# Minibinder edits against endopeptidase La

The target is endopeptidase La from Bacteroidota.

Target sequence: MRKCVLAKVSGREFPREVLPEHLRGLLGVEPVSRDKYGTDGIAGVVTGLAWTAAGGEILFIEAVLTPGKGEQLSLTGNLGDVMKESAAIARRYVQAHAADFGIDAQLMKERDIHIHVPEGAIPKDGPSAGITMTTAIVSALTGRPVREHVAMTGEMTLRGKVLPVGGIKEKILAAKRAGVKEIIMSADNRKNIEEIKAEYVDGLKFHFVTSVHEVTDIALA

Starting binder sequence: SEELLRELRELLEELRKLKYNMMQRMNRRLYKLRIKVLKALEEGNGEEFEIYEERYERLYEKAFRFFKKTDRIEEIIEEIIEAMEEEERQ

The predicted pose of the binder on its target:
Amino acid sequence: MRKCVLAKVSGREFPREVLPEHLRGLLGVEPVSRDKYGTDGIAGVVTGLAWTAAGGEILFIEAVLTPGKGEQLSLTGNLGDVMKESAAIARRYVQAHAADFGIDAQLMKERDIHIHVPEGAIPKDGPSAGITMTTAIVSALTGRPVREHVAMTGEMTLRGKVLPVGGIKEKILAAKRAGVKEIIMSADNRKNIEEIKAEYVDGLKFHFVTSVHEVTDIALA
Amino acid sequence: SEELLRELRELLEELRKLKYNMMQRMNRRLYKLRIKVLKALEEGNGEEFEIYEERYERLYEKAFRFFKKTDRIEEIIEEIIEAMEEEERQ
């Protein structure tokens, strides 16, 4: 449960320096209390890699739980049909496989899910955030934060298969600039990494996966 | 020459626009298939789920291979431009 947000919802106020609402709106991410999950990352927040007209970019996708009957998936941000579809796929997959992720099935019946997706240019490589959205949902539902300095890019099917994406060089450069140390991507993107000059991949650890369950096993603390 | 370099930069921008437009068209087709997959899942129709999921995966693979090729073309043009710019500095 997000301590700062919950306290605010219950009518208790925090000092401005602890809860900069202007920055939350600007960043498009609801804050999550770090003291509930330690100093390593925030549950429900996942770093993705996108490829846009401006090049490679970091994006932060946040999934938060709200009281409800488990039927609502809401999204905010600059959302084309592709992003809305990716979120729906992720929600359905997690629902169908909740036990495999360690998720309490009763919790899913009592909570709706809200996903914030950053506003911005539409990615060139289409639905490249499917595993990112799925990991965010699993992280929020389990309370397990994403490991520090981990980013990911990849699309997933309703069978949990991780599909390759484009823009690998641009995404790697963005990840390095952002201080990312580990990147999770489709095993089918391995050749793309092997074709990149060593100087661009130096200092990065790559995880090549075929299943979204591998993604959450690697990414979540 | 400066004229050739300018033309290459213009072609690179045109290629990027064409790739973007084609990606949007392919994304719409993929989206329509995904809606059919989700509907089949909700209805418990395993036969339709398998048909549309297979079609989605095949279309996705074709799109990925196409853009991998066009990404390579873009890369070559960029390398030519960089080489020409390096030559002019010397």

Every structure and effect described here is a prediction, and none rests on a binding measurement.

## R16E, N27A and F64T

The calculation strongly disfavors R16E, N27A and F64T against the starting design, the first template, and cannot place the candidate reliably. In the template, binder Phe64 rests on target Pro164 and Val165, while binder Arg16 and Asn27 contribute little contact. Trading that ring for a small, polar threonine is a plausible cause, though the edits cannot be separated.

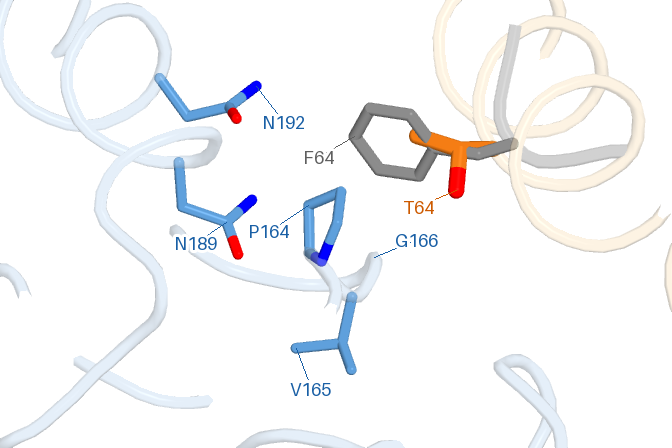
F64T laid onto the template's pose near target Pro164 and Val165, with the old side chain gray, the new one orange and target residues blue. These views use one predicted model apiece and draw its polar contacts as dashes; some don't hold up in repeat predictions, and the text doesn't count them.

## Y31F and Y56K

Y31F with Y56K is also heavily disfavored, and its binding mode is uncertain. Binder Tyr31 lies against target Asp81 and Glu85, and Tyr56 grazes target Pro127, Glu155 and Leu163. One edit removes a hydroxyl and the other swaps a ring for a flexible cation, but the contacts do not reveal which matters.

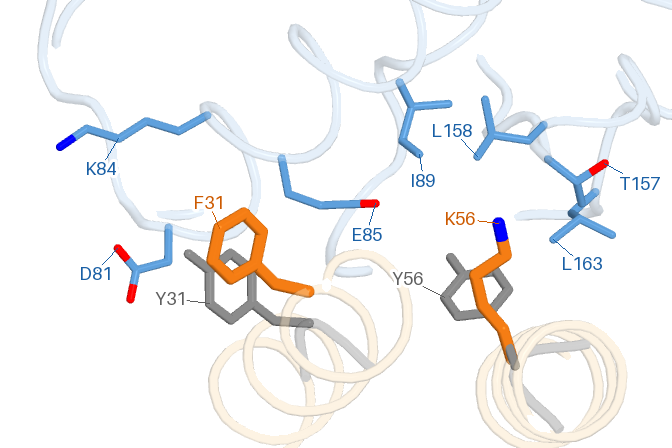
Y31F and Y56K laid onto the template's pose, with target Asp81, Glu85 and Leu163.

## R34S and F64T

With R34S and F64T, the candidate is disfavored by a wide margin and has no dependable placement. Binder Arg34 lies along target Glu85 and Ile89, forms a salt bridge with Glu155 and hydrogen-bonds to the Met156 backbone. Serine has neither that reach nor that charge, and the binder also gives up its Phe64 ring.

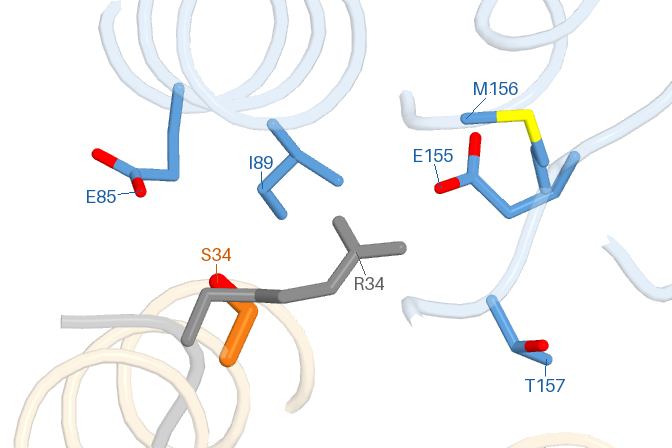
R34S with target Glu85, Ile89, Glu155 and Met156.

## L38R, L41Q and E57N

The calculation disfavors L38R, L41Q and E57N, leaving the docking unresolved. In the binder's first helix, Leu38 touches target Ile89, and Leu41 meets target Arg92 and Leu158. In its second, Glu57 contacts target Thr157 and pairs with Lys161. Making both leucines polar while neutralizing the glutamate may disturb too much at once.

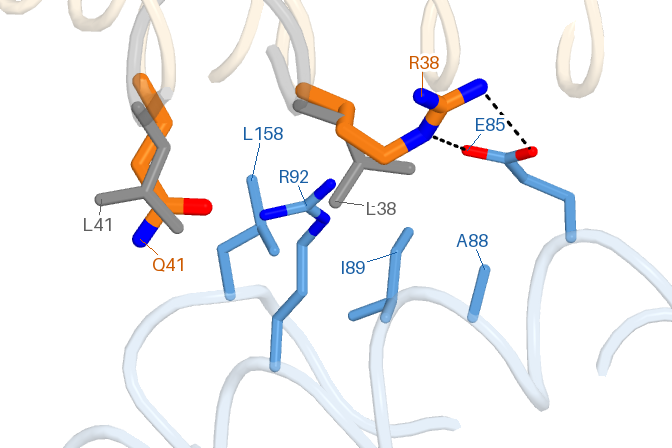
L38R and L41Q with target Ile89, Arg92 and Leu158.

## E53Q and E57L

E53Q with E57L is disfavored, again without a trustworthy model of the complex. Binder Glu53 and Glu57 face target Arg159 and Lys161, respectively. Removing both acids plausibly leaves this basic patch with too little complementary charge.

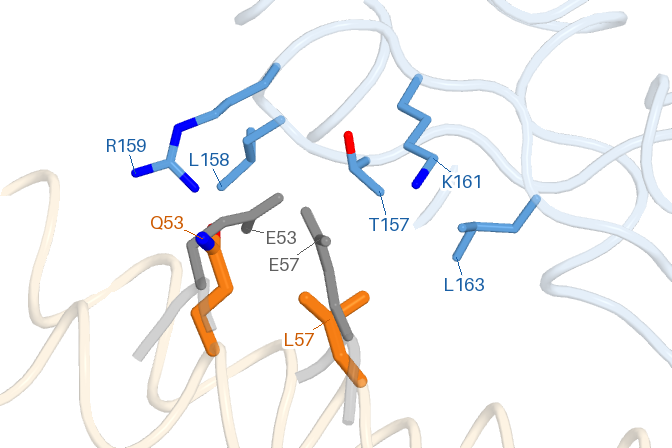
E57L and E53Q with target Thr157, Arg159 and Lys161.

## S1G and L38R

The calculation favors S1G with L38R, and this candidate becomes the template. Binder position 1 makes no lasting target contact before or after. Arg38 keeps leucine's contact with target Ile89, extends to Ala88 and Glu85, and forms a salt bridge with the latter. Binder Tyr56 also gains a hydrogen bond to target Glu155. Arginine is the likelier contributor, since its hydrocarbon stem and charged tip suit a surface that is both nonpolar and acidic.

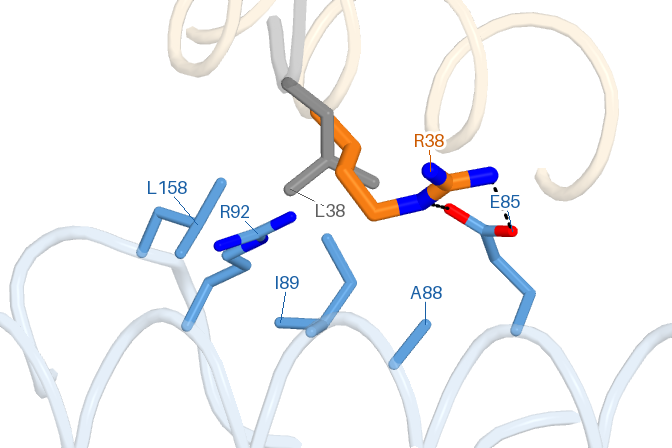
L38R with target Glu85, Ala88 and Ile89.

## E42D and E57Q

Against the new template, E42D with E57Q is disfavored. The shorter binder Asp42 keeps the salt bridge to target Arg92 but no longer lies against it. Gln57 still touches target Thr157, yet loses the template's salt bridges to Arg159 and Lys161. Binder Glu53 exchanges its packing against target Arg159 for a hydrogen bond to the Leu158 backbone. Charge pairing and packing both appear to be sacrificed with little in return.

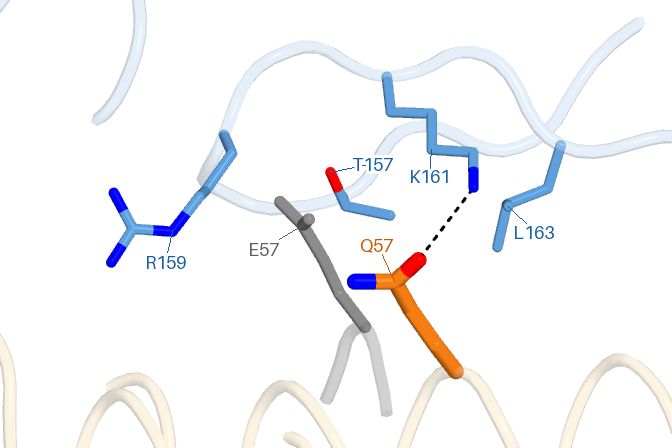
E57Q with target Thr157, Arg159 and Lys161.

## R38G, Y56W and E82N

R38G, Y56W and E82N yield a disfavored candidate whose position on the target is unclear. Glycine removes the binder side chain spanning target Glu85, Ala88 and Ile89, and tends to destabilize helices. Tryptophan lacks the hydroxyl that binder Tyr56 can offer target Glu155. Binder Glu82 only brushes target Lys197, so the other edits are likelier causes.

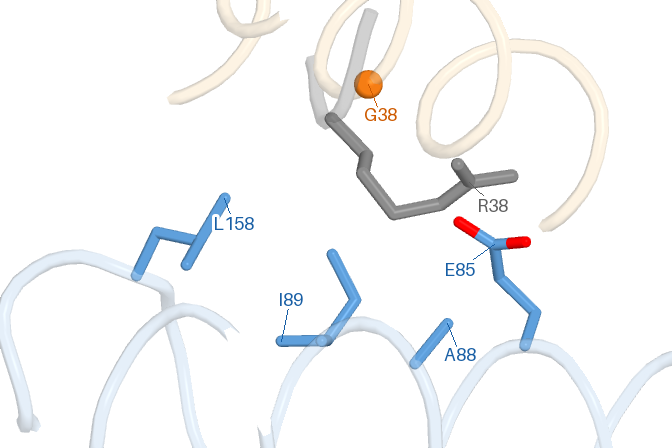
R38G laid onto the template's pose, with target Glu85, Ala88 and Ile89.

## N27S and E82R

The calculation is essentially indifferent to N27S with E82R, and the template stays. Binder Ser27 loses asparagine's hydrogen bond to the target Lys124 backbone and only skims the adjoining loop. Binder Arg82 brings a like charge near target Lys197. Neither interaction seems decisive here.

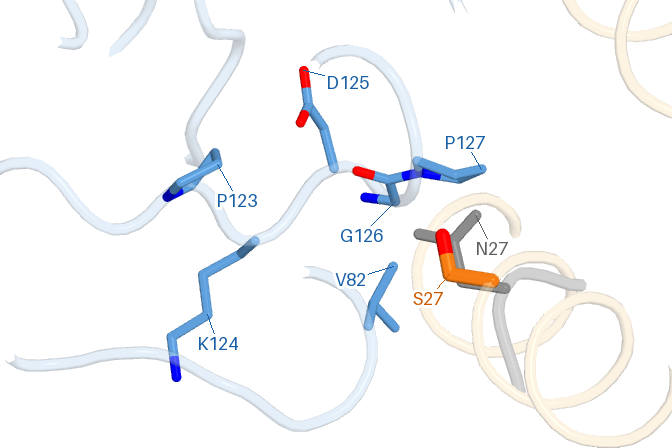
N27S with target Val82 and the loop from Pro123 to Pro127.

## N27A, R38L and E50D

Together, N27A, R38L and E50D are sharply disfavored, and no reliable complex emerges. Binder Ala27 cannot make the side-chain hydrogen bond to target Lys124, and Leu38 cannot pair with target Glu85. E50D shortens the binder acid that reaches target Arg159. Since the Lys124 bond seemed dispensable with serine, suspicion falls more on the other edits.

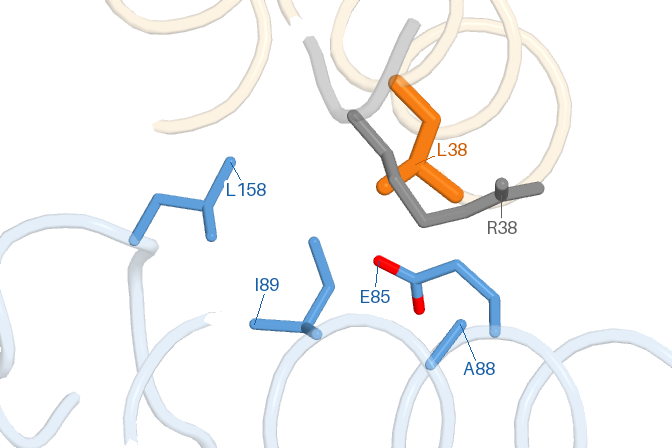
R38L with target Glu85, Ala88 and Ile89.

## Y20M, F64Y and D71A

The calculation strongly disfavors Y20M, F64Y and D71A and settles on no clear binding mode. Binder Tyr20 contacts target Ala53, Phe64 covers target Pro164 and Val165, and Asp71 lightly touches target Gly167. Tyrosine at 64 keeps the ring, but its hydroxyl may fit poorly by this nonpolar patch. Losing the ring at 20 could matter equally.

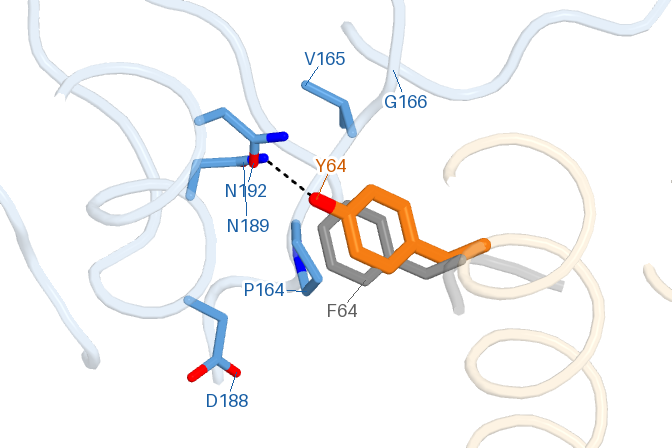
F64Y with target Pro164, Val165, Asn189 and Asn192.

## N27S, R38L and Y60H

The candidate carrying N27S, R38L and Y60H is disfavored. Binder Ser27 again gives up the bond to target Lys124, and Leu38 retains only the contact with target Ile89. Binder His60 stays against target Glu155 and Leu163 but loses tyrosine's contacts with Pro127 and Pro164, including a backbone hydrogen bond to the latter. Binder Tyr56 also releases target Glu155. New contacts of binder Arg34 with target Glu155 and binder Phe67 with target Trp51 apparently do not compensate.

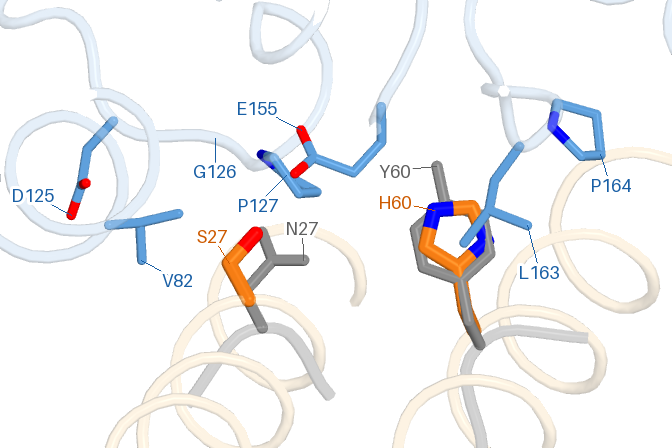
Y60H and N27S with target Pro127, Glu155, Leu163 and Pro164.

## M23Y and E53V

M23Y with E53V is heavily disfavored, with the binder's placement left in doubt. Binder Met23 leans on target Trp51, where a bulkier, stiffer tyrosine may not fit. Binder Glu53 lies against target Arg159 and forms a salt bridge with it, which valine cannot do. Either edit could be responsible.

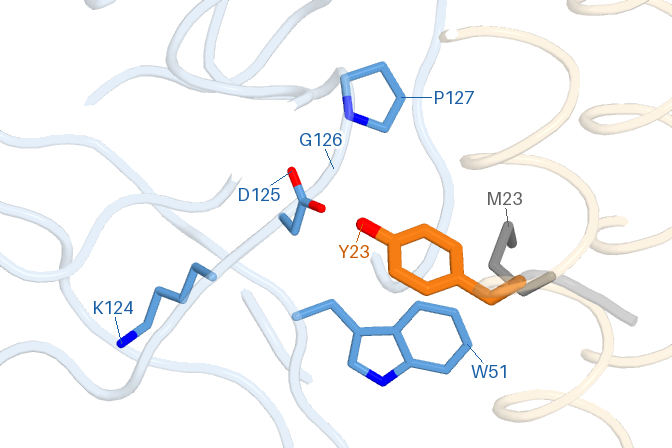
M23Y with target Trp51, Lys124 and Asp125.

## R34S and E82D

The calculation disfavors R34S with E82D. Binder Ser34 still touches target Glu85 but loses Ile89, the Glu155 salt bridge and the Met156 backbone bond. Binder Asp82 gains a salt bridge with target Lys197, and binder Arg38 reaches target Arg92. In this template, the long side chain at 34 appears to be worth more than those gains.

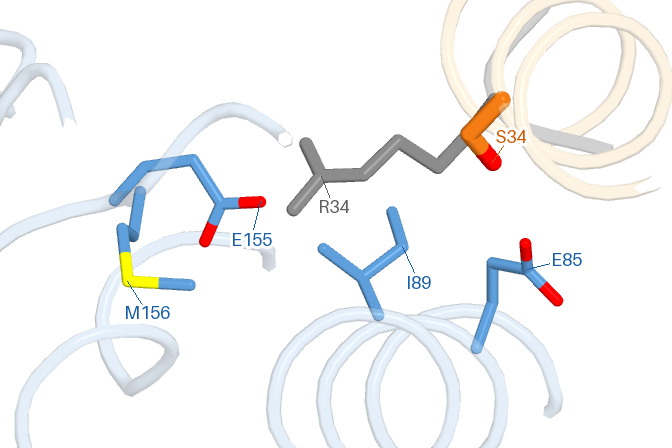
R34S with target Glu85, Ile89, Glu155 and Met156.

## Y31L and E57L

Y31L with E57L is strongly favored, and both edits enter the template. Binder Leu31 touches the same target residues as tyrosine: Asp81, Val82 and Glu85. Binder Leu57 leaves target Thr157, Arg159 and Lys161 for a hydrophobic contact with Leu163. Binder Arg34 gains a hydrogen bond to target Ser86, while its packing against target Glu85 lapses, as does that of binder Glu53 against target Arg159.

Better nonpolar fit may outweigh the lost salt bridges, although the contacts hardly explain so large a gain. E57L was disfavored alongside E53Q in an earlier template, so its value may depend on context, such as keeping binder Glu53.

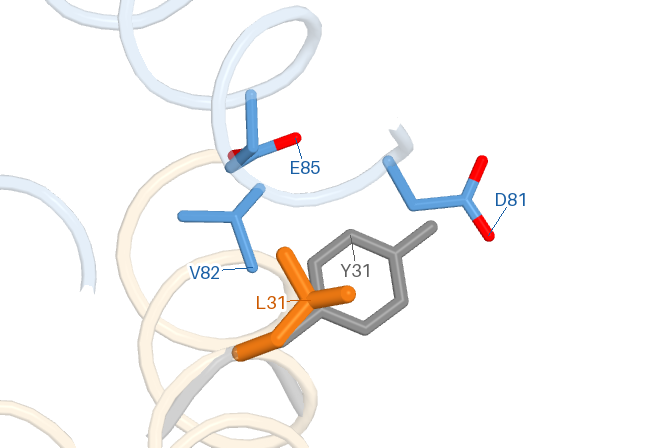
Y31L with target Asp81, Val82 and Glu85.

## L31A, L41R and E50D

L31A, L41R and E50D are disfavored by a large margin. Binder Ala31 keeps target Asp81 and Val82 but falls short of Glu85. Binder Arg41 still touches target Leu158, bringing a positive charge to a nonpolar contact near Arg92, and binder Asp50 preserves the salt bridge to target Arg159. Other contacts shift in both directions. Lost bulk at 31 and misplaced charge at 41 are both reasonable explanations.

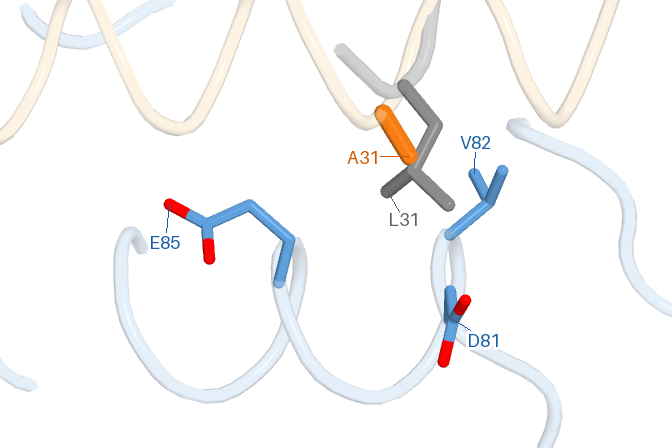
L31A with target Asp81, Val82 and Glu85.

## M23N, L41F and Y60H

The calculation strongly favors M23N, L41F and Y60H, making this candidate the template. Binder Asn23 keeps target Trp51 but releases Lys124 and Asp125, and binder Gln24 now hydrogen-bonds to the Asp125 backbone. The broad ring of binder Phe41 spans target Leu158 and Arg92, whereas the template's leucine reached only Leu158. Binder His60 hydrogen-bonds to target Glu155 while keeping Leu163, Pro164 and the Pro164 backbone bond. Binder Arg34 loses its bond to target Met156.

Wider packing and new hydrogen bonds may share the credit. Histidine made neither of its bonds in the earlier Y60H candidate, so its fit seems to depend on its surroundings.

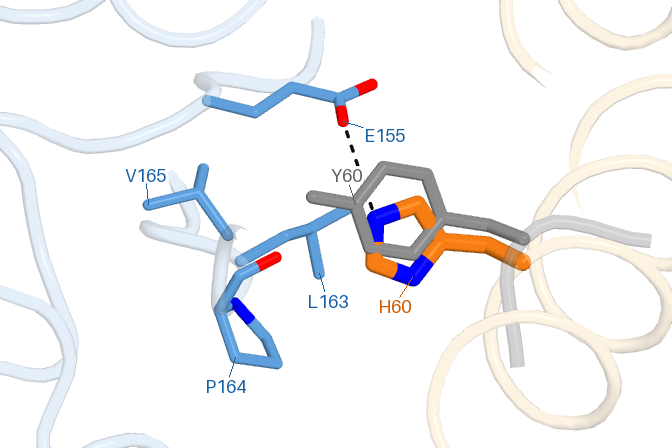
Y60H with target Glu155, Leu163 and Pro164.

## R34S, R38L and K68R

R34S, R38L and K68R are neither favored nor disfavored, so the template is retained. Binder Ser34 loses target Ser86, Ile89 and Glu155 but hydrogen-bonds to Glu85. Binder Leu38 gives up target Glu85 and Ile89, keeps Ala88 and Leu158, and adds Arg92. Binder Arg68 lies along target Lys191, which lysine only grazed, and pairs with Glu195, while binder Glu53 forms a salt bridge with target Arg159. These gains may offset the losses, so the arginines at 34 and 38 are not indispensable in every setting.

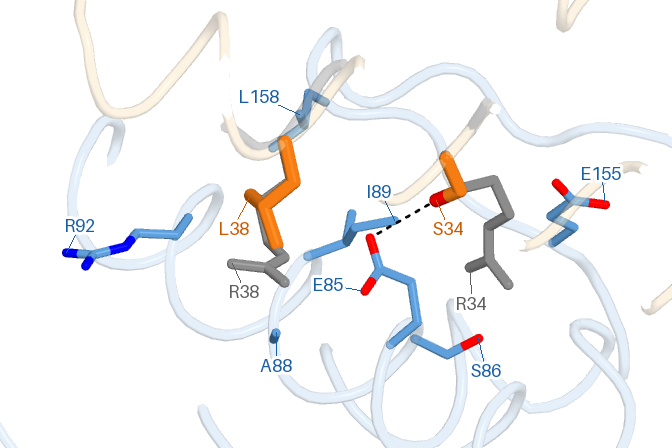
R38L and R34S with target Glu85, Ala88, Ile89, Arg92 and Glu155.

## The resulting design

The best design carries S1G, M23N, Y31L, L38R, L41F, E57L and Y60H. The calculation strongly favors it over the start and models its interface with confidence.

Final binder sequence: GEELLRELRELLEELRKLKYNMNQRMNRRLLKLRIKVRKAFEEGNGEEFEIYEERYLRLHEKAFRFFKKTDRIEEIIEEIIEAMEEEERQ

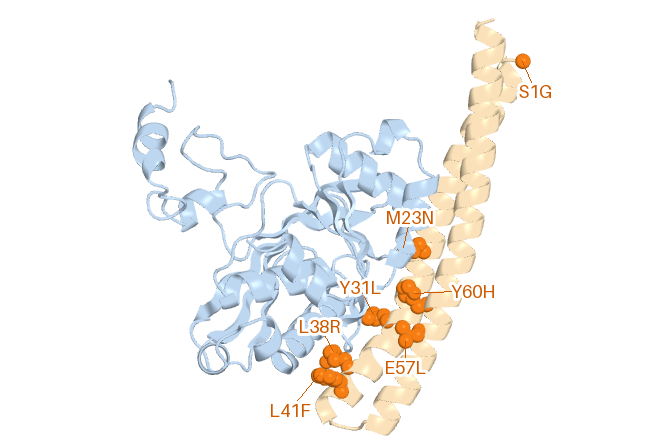
The whole final complex, with the target pale blue, the binder pale orange and side chains that differ from the start as orange spheres.

## What the predictions favor

No edit is tested alone, so these preferences are inferred from combinations.

On the binder's first helix, the predictions favor leucine at 31 against target Val82 and its acidic neighbors, and phenylalanine at 41 across target Arg92 and Leu158. Arginines at 34 and 38 suit target Glu155, Glu85 and the adjoining nonpolar surface, though they can be replaced in a design that gains contacts elsewhere. Binder Tyr20 and Asn23 cover target Trp51, and binder Glu42 pairs with target Arg92.

On the second helix, they favor acids at 50 and 53 near target Arg159, leucine at 57 against target Leu163, and phenylalanine at 64 on target Pro164. Binder Tyr56 and His60 supply rings that both touch target Leu163 and hydrogen-bond to Glu155.

Edits to avoid, seen only in disfavored candidates, include alanine at binder position 31, glycine at 38, glutamine or arginine at 41, neutral residues at 53, and replacements for Tyr56 or Phe64. Shortening binder Glu42 or Glu50 and placing a neutral amide at 57 belong in the same group. An added salt bridge at the rim, as at binder position 82, does not by itself ensure a better prediction.